# Nanobody design against a WYL domain-containing protein from Paenibacillaceae

Target sequence: MQKYIGKDVQLIYVDRKGNVSIRNVRVLVTGDQRFLAYCYEAKAVRTFNRSGVVDIELVSSKPLHGSALSSYSNSV

Starting nanobody (VHH): QVQLVESGGGLVRTGGSLRLSCAASGSIDSSYLTKWYRQAPGLQREWIATIYNDDVALYASSVEGRFTGSRENEETVYLYLNNLEPEDTAVYYCEVLNFLTMESYWGQGTQVTVSS

Predicted complex (target, then binder):
């Protein structure tokens, strides 16, 4: 999980009730059992259980020849 | 640019409590997280808490159940330190992170000393 901090990912997530969902989030901070992420669908920061993550994949930007999600250029 | 000042540190006996404050010179609204760290002499800085609001926060296992964060307003976040032990002796730092831009700002720290 630590390698995803600050990155946009897609989760396959199982909640406490056993419901499976797909979540698009920015991982913000990770703890031993839980993590905080900004959920794009909910437009809110939420707590997630690490044990509920079935799958996690980085969200790739599309190549620039077609269209791309603009990254904010604030590092230099 | 956001400037941060930590305050509320001091000397306290084992089992005692303190309230730390992270105060910003500008608004730290819903795009920001407040993160708390501590550094004991000779050790690496340790993350201990991240506070979004009163209901959304994450704590390191070493402090969970004893430390609680809350947001007072758009300029100030508190960290309540309860049931303090000598091992909690450290300089405590806050960092404010804009999680949309990934820009962050740091305070200079406040000393907490817990006597036996």
């Amino acid at each position: 999980m630590q390698k995803y901090i600050g990155k946009d990912v897609q989760l396959i997530y199982v909640d406490r009730k056993g419901n499976v969902s797909i979540r698009n989030v920015r991982v913000l901070v990770t703890g031993d059992q839980r993590f905080l992420a900004y959920c794009y669908e909910a437009k809110a920061v939420r707590t997630f259980n690490r044990s509920g993550v079935v799958d996690i994949e980085l969200v790739s930007s599309k190549p620039l020849h077609g269209s791309a999600l603009s990254s904010y250029s604030n590092s230099v | 640019q956001v400037q941060l000042v930590e305050s509320g540190g001091g000397l306290v006996r084992t089992g005692g409590s303190l309230r730390l404050s992270c105060a910003a010179s500008g608004s730290i609204d819903s795009s920001y997280l407040t993160k708390w760290y501590r550094q004991a002499p000779g050790l690496q800085r340790e993350w201990i808490a991240t506070i979004y609001n009163d209901d959304v926060a994450l704590y390191a296992s070493s402090v969970e159940g004893r430390f609680t964060g809350s947001r007072e307003n758009e300029e100030t976040v508190y960290l309540y330190l309860n049931n303090l032990e000598p091992e909690d002796t450290a300089v405590y730092y806050c960092e404010v992170l804009n999680f949309l831009t990934m820009e962050s700002y740091w305070g200079q720290g406040t000393q907490v000393t817990v006597s036996s």

The site on this WYL domain-containing protein lay mostly on strands, with a hydrophobic patch of Leu28, Val29, Leu36, Tyr38 and Val45 bordered by the charged Arg26, Asp32 and Arg34. In the starting model, the nanobody met it with all three CDRs and part of its framework. Residues are numbered sequentially along each chain, without an antibody numbering scheme.

All structures and outcomes here were computed, and none was measured. Each candidate was made from the current lead, initially the starting nanobody, and compared with it. Mutations always refer to the nanobody.

1. Leu58Asn changed a CDR2 residue that packed against the target's Val29, Thr30, Arg34, Phe35 and Leu36. The candidate ranked far lower and was set aside. No reliable binding pose emerged, but a shorter, polar amide would probably cover this largely nonpolar surface poorly.

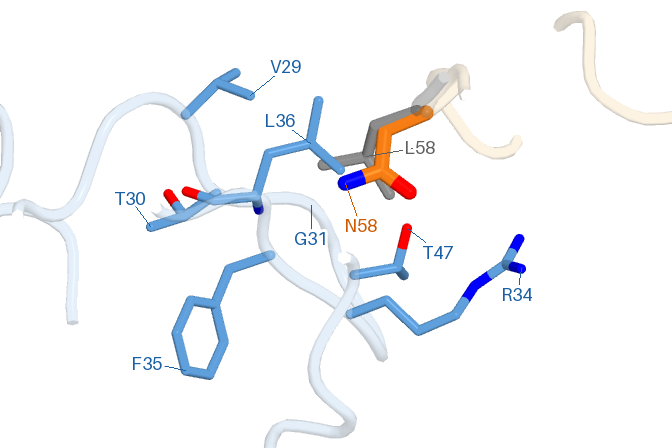
Leu58Asn overlaid on the lead's pose near target Val29, Arg34, Phe35 and Leu36, with the old side chain gray, the new one orange and target residues blue. Throughout, dashed lines are the polar contacts of just the one model drawn; some don't hold up in repeat predictions, and the text doesn't count them.

2. Tyr52Asp replaced a CDR2 ring that rested on the target's Val45. The ranking was essentially unchanged, and the lead was kept. Asp52 only grazed Val45, while the nanobody's Lys35 gained packing on target Val29 and its Leu58 lost contact with target Thr30. The tyrosine's contribution may have been modest, or these shifts may have offset its loss.

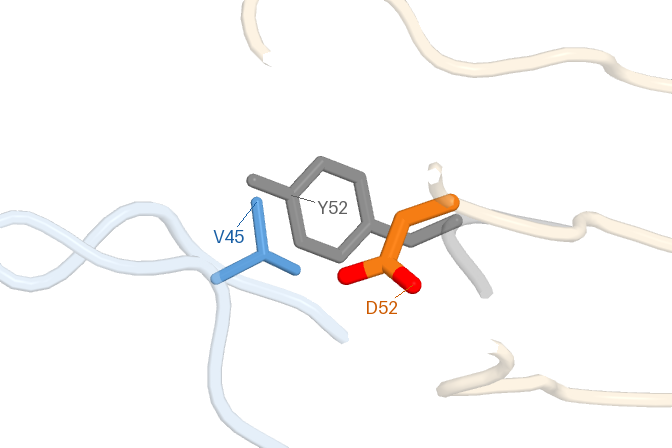
Tyr52Asp beside target Val45.

3. Phe99Leu altered a CDR3 residue that packed on the target's Leu28, Tyr38 and Val45 and made a backbone hydrogen bond to its Arg26. The result was a much poorer predicted binder and was dropped. Its pose was too uncertain to interpret. Leucine is also hydrophobic, so the trouble may have been the fit of a branched side chain where a flat ring had lain.

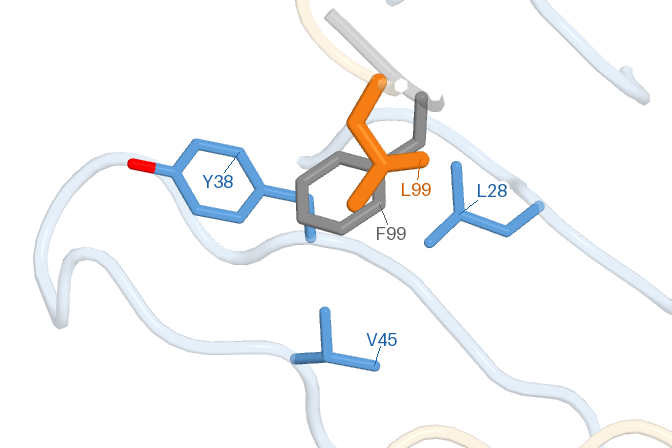
Phe99Leu overlaid on the lead's pose, with target Leu28, Tyr38 and Val45.

4. Leu33Phe enlarged the CDR1 side chain that touched the target's Leu28. This candidate ranked far below the current lead, which stayed in place. The model could not place it with confidence. A rigid ring may have been too bulky for the space beside Leu28.

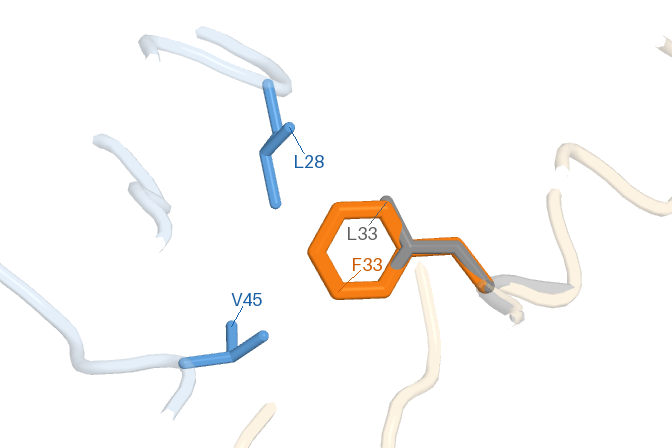
Leu33Phe overlaid on the lead's pose, near target Leu28 and Val45.

5. Leu58Gln put a longer amide in place of the leucine spanning target Val29, Thr30 and Arg34 through Leu36. It was a far poorer predicted binder and was not kept. No dependable pose was found. Glutamine has more reach than asparagine, but burying its polar end here would probably be just as costly.

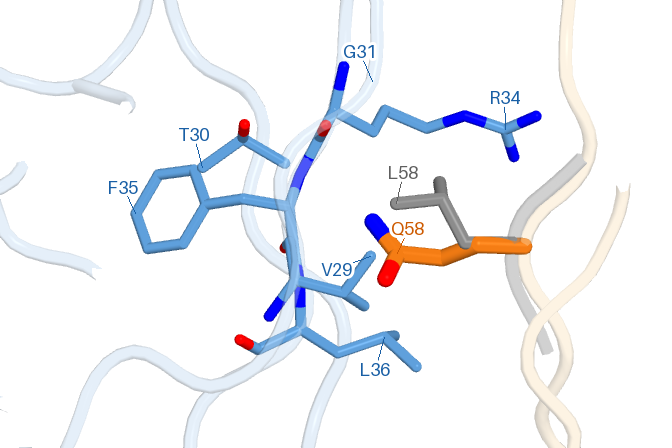
Leu58Gln overlaid on the lead's pose, among target Val29, Thr30, Arg34, Phe35 and Leu36.

6. Leu58Ile exchanged the same leucine, seated between target Val29 and Leu36, for its isomer. The candidate ranked lower, though less severely than the amides, and the lead stood. Its pose was also uncertain. With size and hydrophobicity preserved, the loss suggested that moving the branch closer to the backbone spoiled the fit.

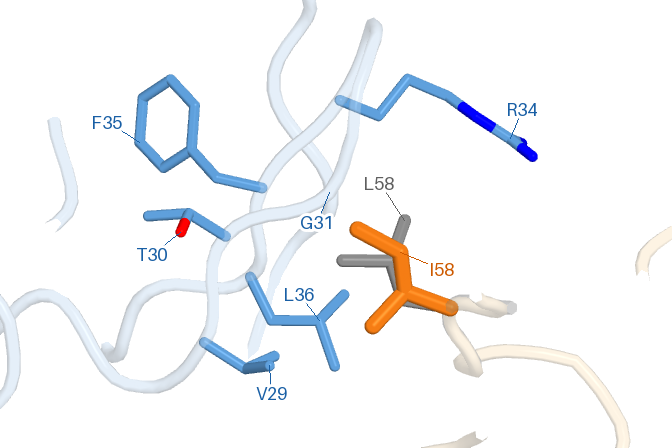
Leu58Ile with target Val29, Thr30, Arg34, Phe35 and Leu36.

7. Phe99Gly removed the CDR3 side chain that lay on target Leu28, Tyr38 and Val45. The candidate ranked about level with the current lead and did not replace it. Gly99 made only marginal contact with target Arg26, Leu28 and Tyr38. Elsewhere, the nanobody's Ser30 and Tyr52 gained hydrogen bonds to the backbone of target Lys43 and Val45, respectively, and its Ser31 packed on target Tyr38. Its Trp47, Leu58 and Ser61 lost their respective contacts with target Val29, Thr30 and Asp32. The ring was therefore dispensable in the model, perhaps because glycine allowed a compensating shift that leucine did not.

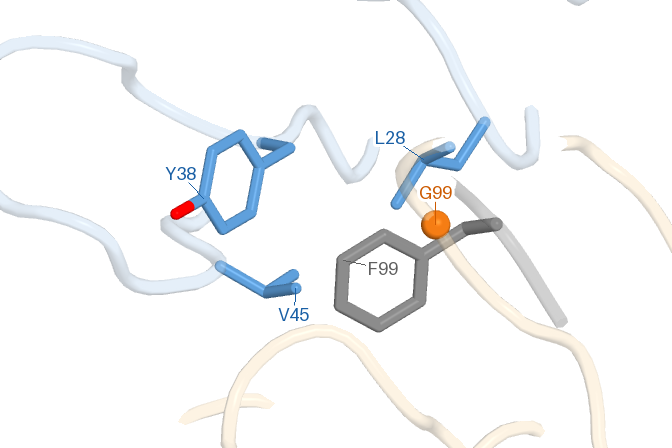
Phe99Gly with target Leu28, Tyr38 and Val45.

8. Thr50Ile placed a larger, fully nonpolar side chain at a CDR2 position that packed on the target's Val29 and Leu36. It ranked lower and was discarded. No trustworthy pose was obtained. Although isoleucine suits such neighbors chemically, there may have been no room for its extra bulk.

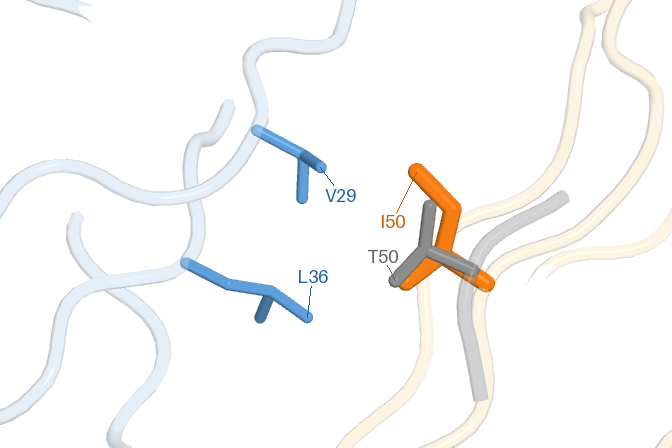
Thr50Ile facing target Val29 and Leu36.

9. Ala57Thr changed a CDR2 residue that only brushed the target's Leu36. The candidate was a better predicted binder and became the current lead. Thr57 made just glancing contact with target Leu36 and Thr47, but the neighboring nanobody residue Val56 now packed on Leu36. The benefit may have been indirect, through a small adjustment of CDR2.

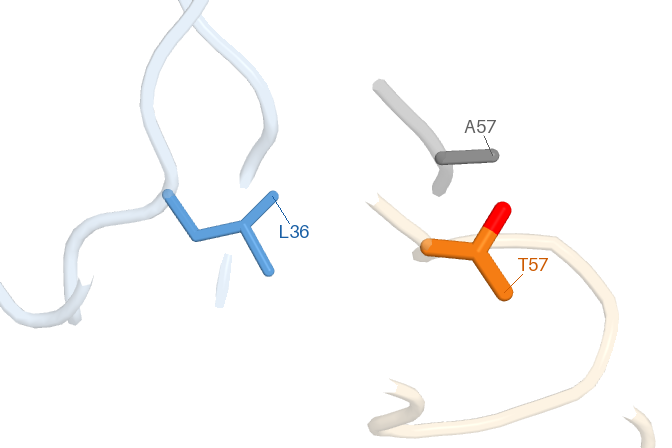
Ala57Thr near target Leu36.

10. Phe99Leu was tried with Thr57 present, again replacing the ring on target Leu28, Tyr38 and Val45. It ranked much lower, so Phe99 stayed. As before, there was no credible pose, suggesting that the CDR2 change had not eased leucine's apparent misfit in CDR3.

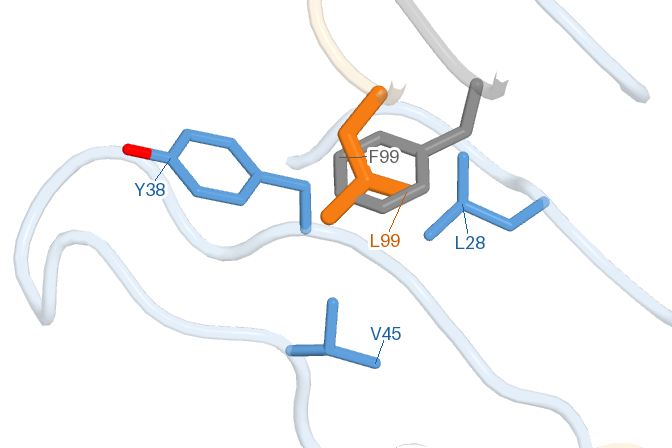
Phe99Leu alongside target Leu28, Tyr38 and Val45.

11. Met102His changed a CDR3 residue that packed against the target's Gly6. A far poorer predicted binder resulted, and the methionine was retained. The complex could not be modelled with confidence. Flexible, nonpolar methionine can lie close to the backbone exposed at a glycine, which a rigid, polar imidazole may have been unable to do.

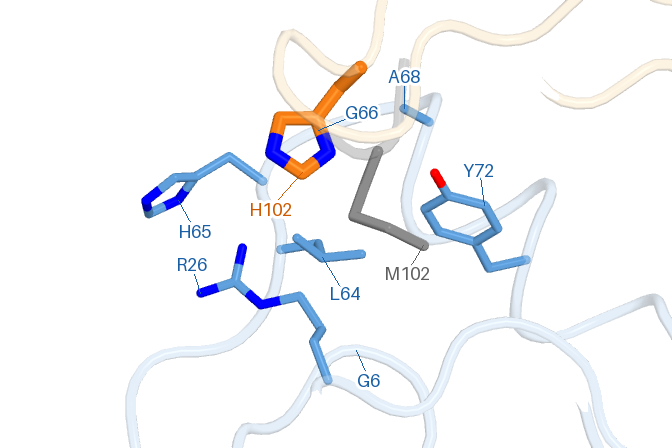
Met102His with target Gly6, Arg26 and nearby residues including Leu64, His65 and Tyr72.

12. Leu58Phe introduced an aromatic ring where leucine contacted target Val29, Thr30, Arg34, Phe35 and Leu36. The candidate ranked below the current lead and went no further. Its placement was unreliable. As with isoleucine, hydrophobicity alone was not enough, and the ring was plausibly too large or too flat for the space.

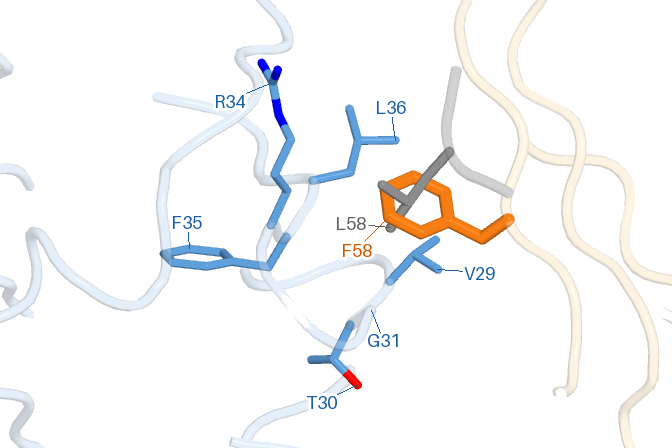
Leu58Phe among target Val29, Thr30, Arg34, Phe35 and Leu36.

13. Tyr52Ile swapped the ring on target Val45 for a branched aliphatic side chain. This was a poorer predicted binder, leaving the lead unchanged. Ile52 still packed on Val45, so the contacts did not explain the drop, particularly as aspartate had been tolerated with less contact.

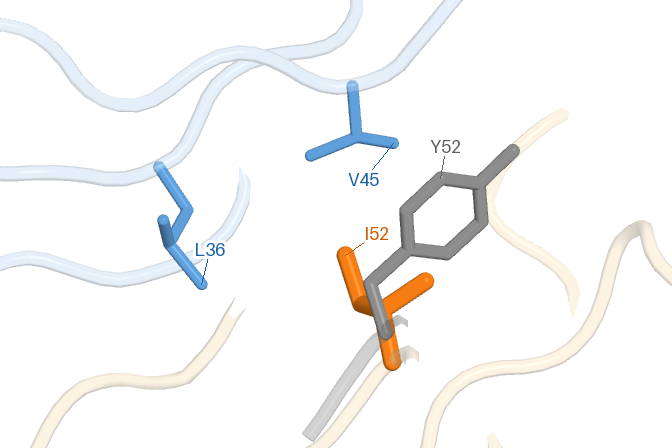
Tyr52Ile near target Leu36 and Val45.

14. Tyr52Trp put a larger ring system at the same contact with target Val45. The candidate ranked higher and took over as the current lead, carrying Tyr52Trp/Ala57Thr. Trp52 kept the packing on Val45 and extended it to target Ala44. The broad indole probably helped by covering more of this nonpolar surface.

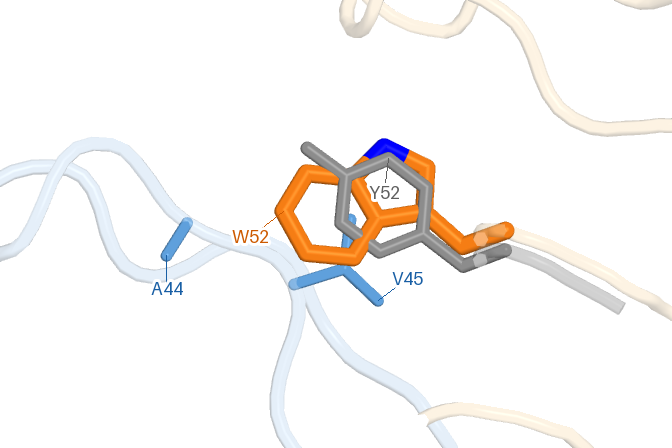
Tyr52Trp with target Ala44 and Val45.

15. Phe99Leu was made with both Trp52 and Thr57 in place, at the ring contacting target Leu28, Tyr38 and Val45. It ranked far lower and was not adopted. Again no convincing pose appeared. The same result in three backgrounds pointed to a problem with leucine at this position, whichever of these CDR2 residues accompanied it.

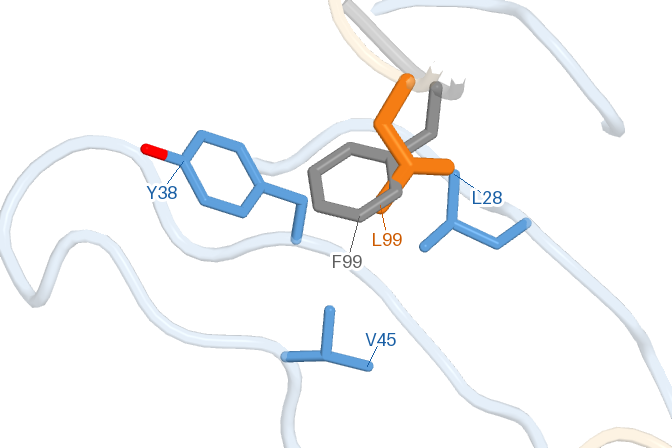
Phe99Leu overlaid on the lead's pose, beside target Leu28, Tyr38 and Val45.

16. Leu58Val shortened the side chain that reached target Val29, Thr30 and Arg34 through Leu36. The candidate was a much poorer predicted binder, and Leu58 remained. Its pose could not be trusted. Valine branches near the backbone like isoleucine but is a carbon smaller, so it may have combined an awkward shape with too little reach.

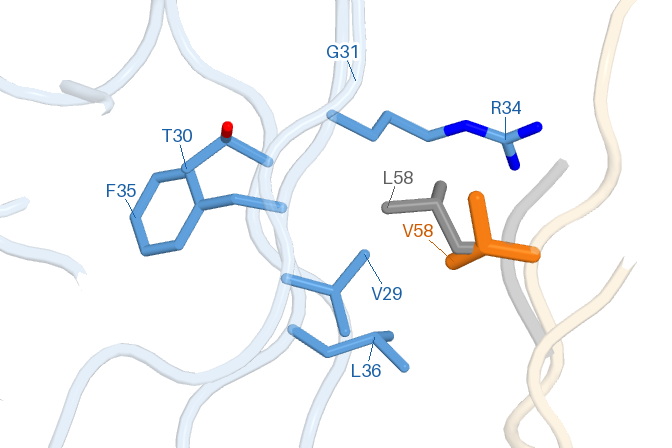
Leu58Val facing target Val29, Thr30, Arg34, Phe35 and Leu36.

17. Thr57Lys introduced a long, positively charged side chain at a position that just skimmed target Leu36. The ranking hardly moved, and the lead kept Thr57. Lys57 likewise had little contact with Leu36. This side chain probably pointed away from the interface, and the earlier gain at this position did not seem to require threonine specifically.

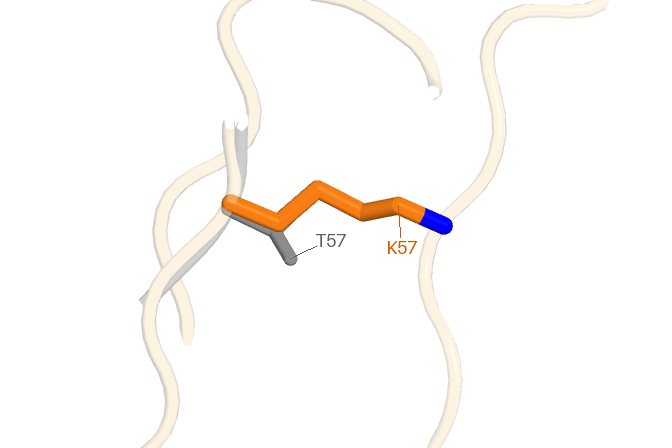
Thr57Lys, with no target residue close enough to be drawn.

18. Thr50Ala trimmed the CDR2 side chain packed against target Val29 and Leu36. The candidate was a far better predicted binder and became the current lead. Ala50 itself scarcely touched either residue. However, the nanobody's Lys35 gained a hydrogen bond to the backbone of target Leu28 and its Trp47 gained packing on target Gly31, while its Val56 lost contact with target Leu36. Together with the isoleucine result, this suggested a crowded spot where a smaller side chain let the surfaces settle together. Removing a hydroxyl from nonpolar surroundings may also have helped.

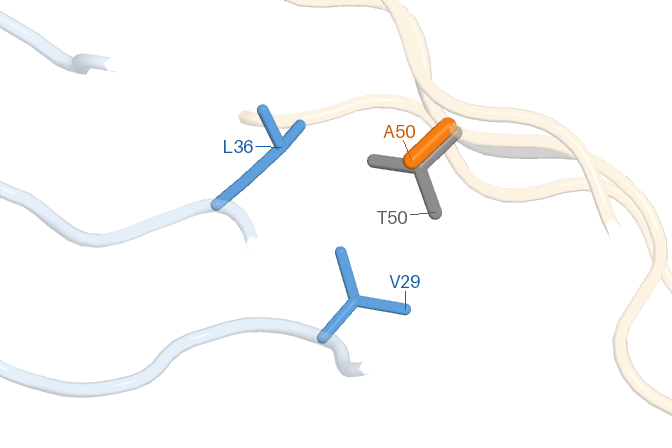
Thr50Ala beside target Val29 and Leu36.

The best design overall carried Thr50Ala/Tyr52Trp/Ala57Thr, all in CDR2. It ranked far higher than the starting nanobody, and its interface was predicted with confidence.

Final nanobody: QVQLVESGGGLVRTGGSLRLSCAASGSIDSSYLTKWYRQAPGLQREWIAAIWNDDVTLYASSVEGRFTGSRENEETVYLYLNNLEPEDTAVYYCEVLNFLTMESYWGQGTQVTVSS

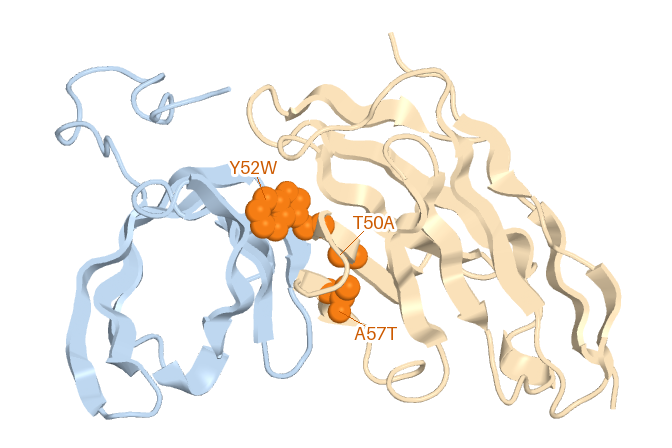
The whole final complex, with the target pale blue, the nanobody pale orange and the side chains changed by Thr50Ala/Tyr52Trp/Ala57Thr as orange spheres.

For this target, the predictions favored closely fitted nonpolar packing. In the nanobody's CDR2, they favored leucine at 58 against target Val29, Thr30, Arg34, Phe35 and Leu36, where polar, beta-branched and aromatic replacements all ranked lower. Position 50 did best with a small alanine over target Val29 and Leu36, and position 52 with a broad tryptophan over target Ala44 and Val45. Isoleucine was disfavored at both. Position 57 lay at the margin, where threonine ranked above alanine and lysine did about as well as threonine.

Outside CDR2, the predictions favored keeping the nanobody's Leu33 on target Leu28 and avoiding phenylalanine there. They also preferred methionine to histidine at 102, which packed on target Arg26 in the final model. Phe99 covered target Leu28, Tyr38 and Val45, and although glycine could replace it through an apparent rearrangement, leucine was consistently disfavored.

Polar contacts framed this packing in the final model. The nanobody's Phe99 and Leu100 made backbone hydrogen bonds to target Arg26, its Lys35 bonded to the backbone of target Leu28, its Ser61 bonded to target Asp32, and its Glu64 formed a salt bridge with target Arg34. Lys35, Ser61, Glu64 and Leu100 were never varied, nor were the packing residues Trp47 and Val56, so the case for keeping them rests on their modelled contacts alone.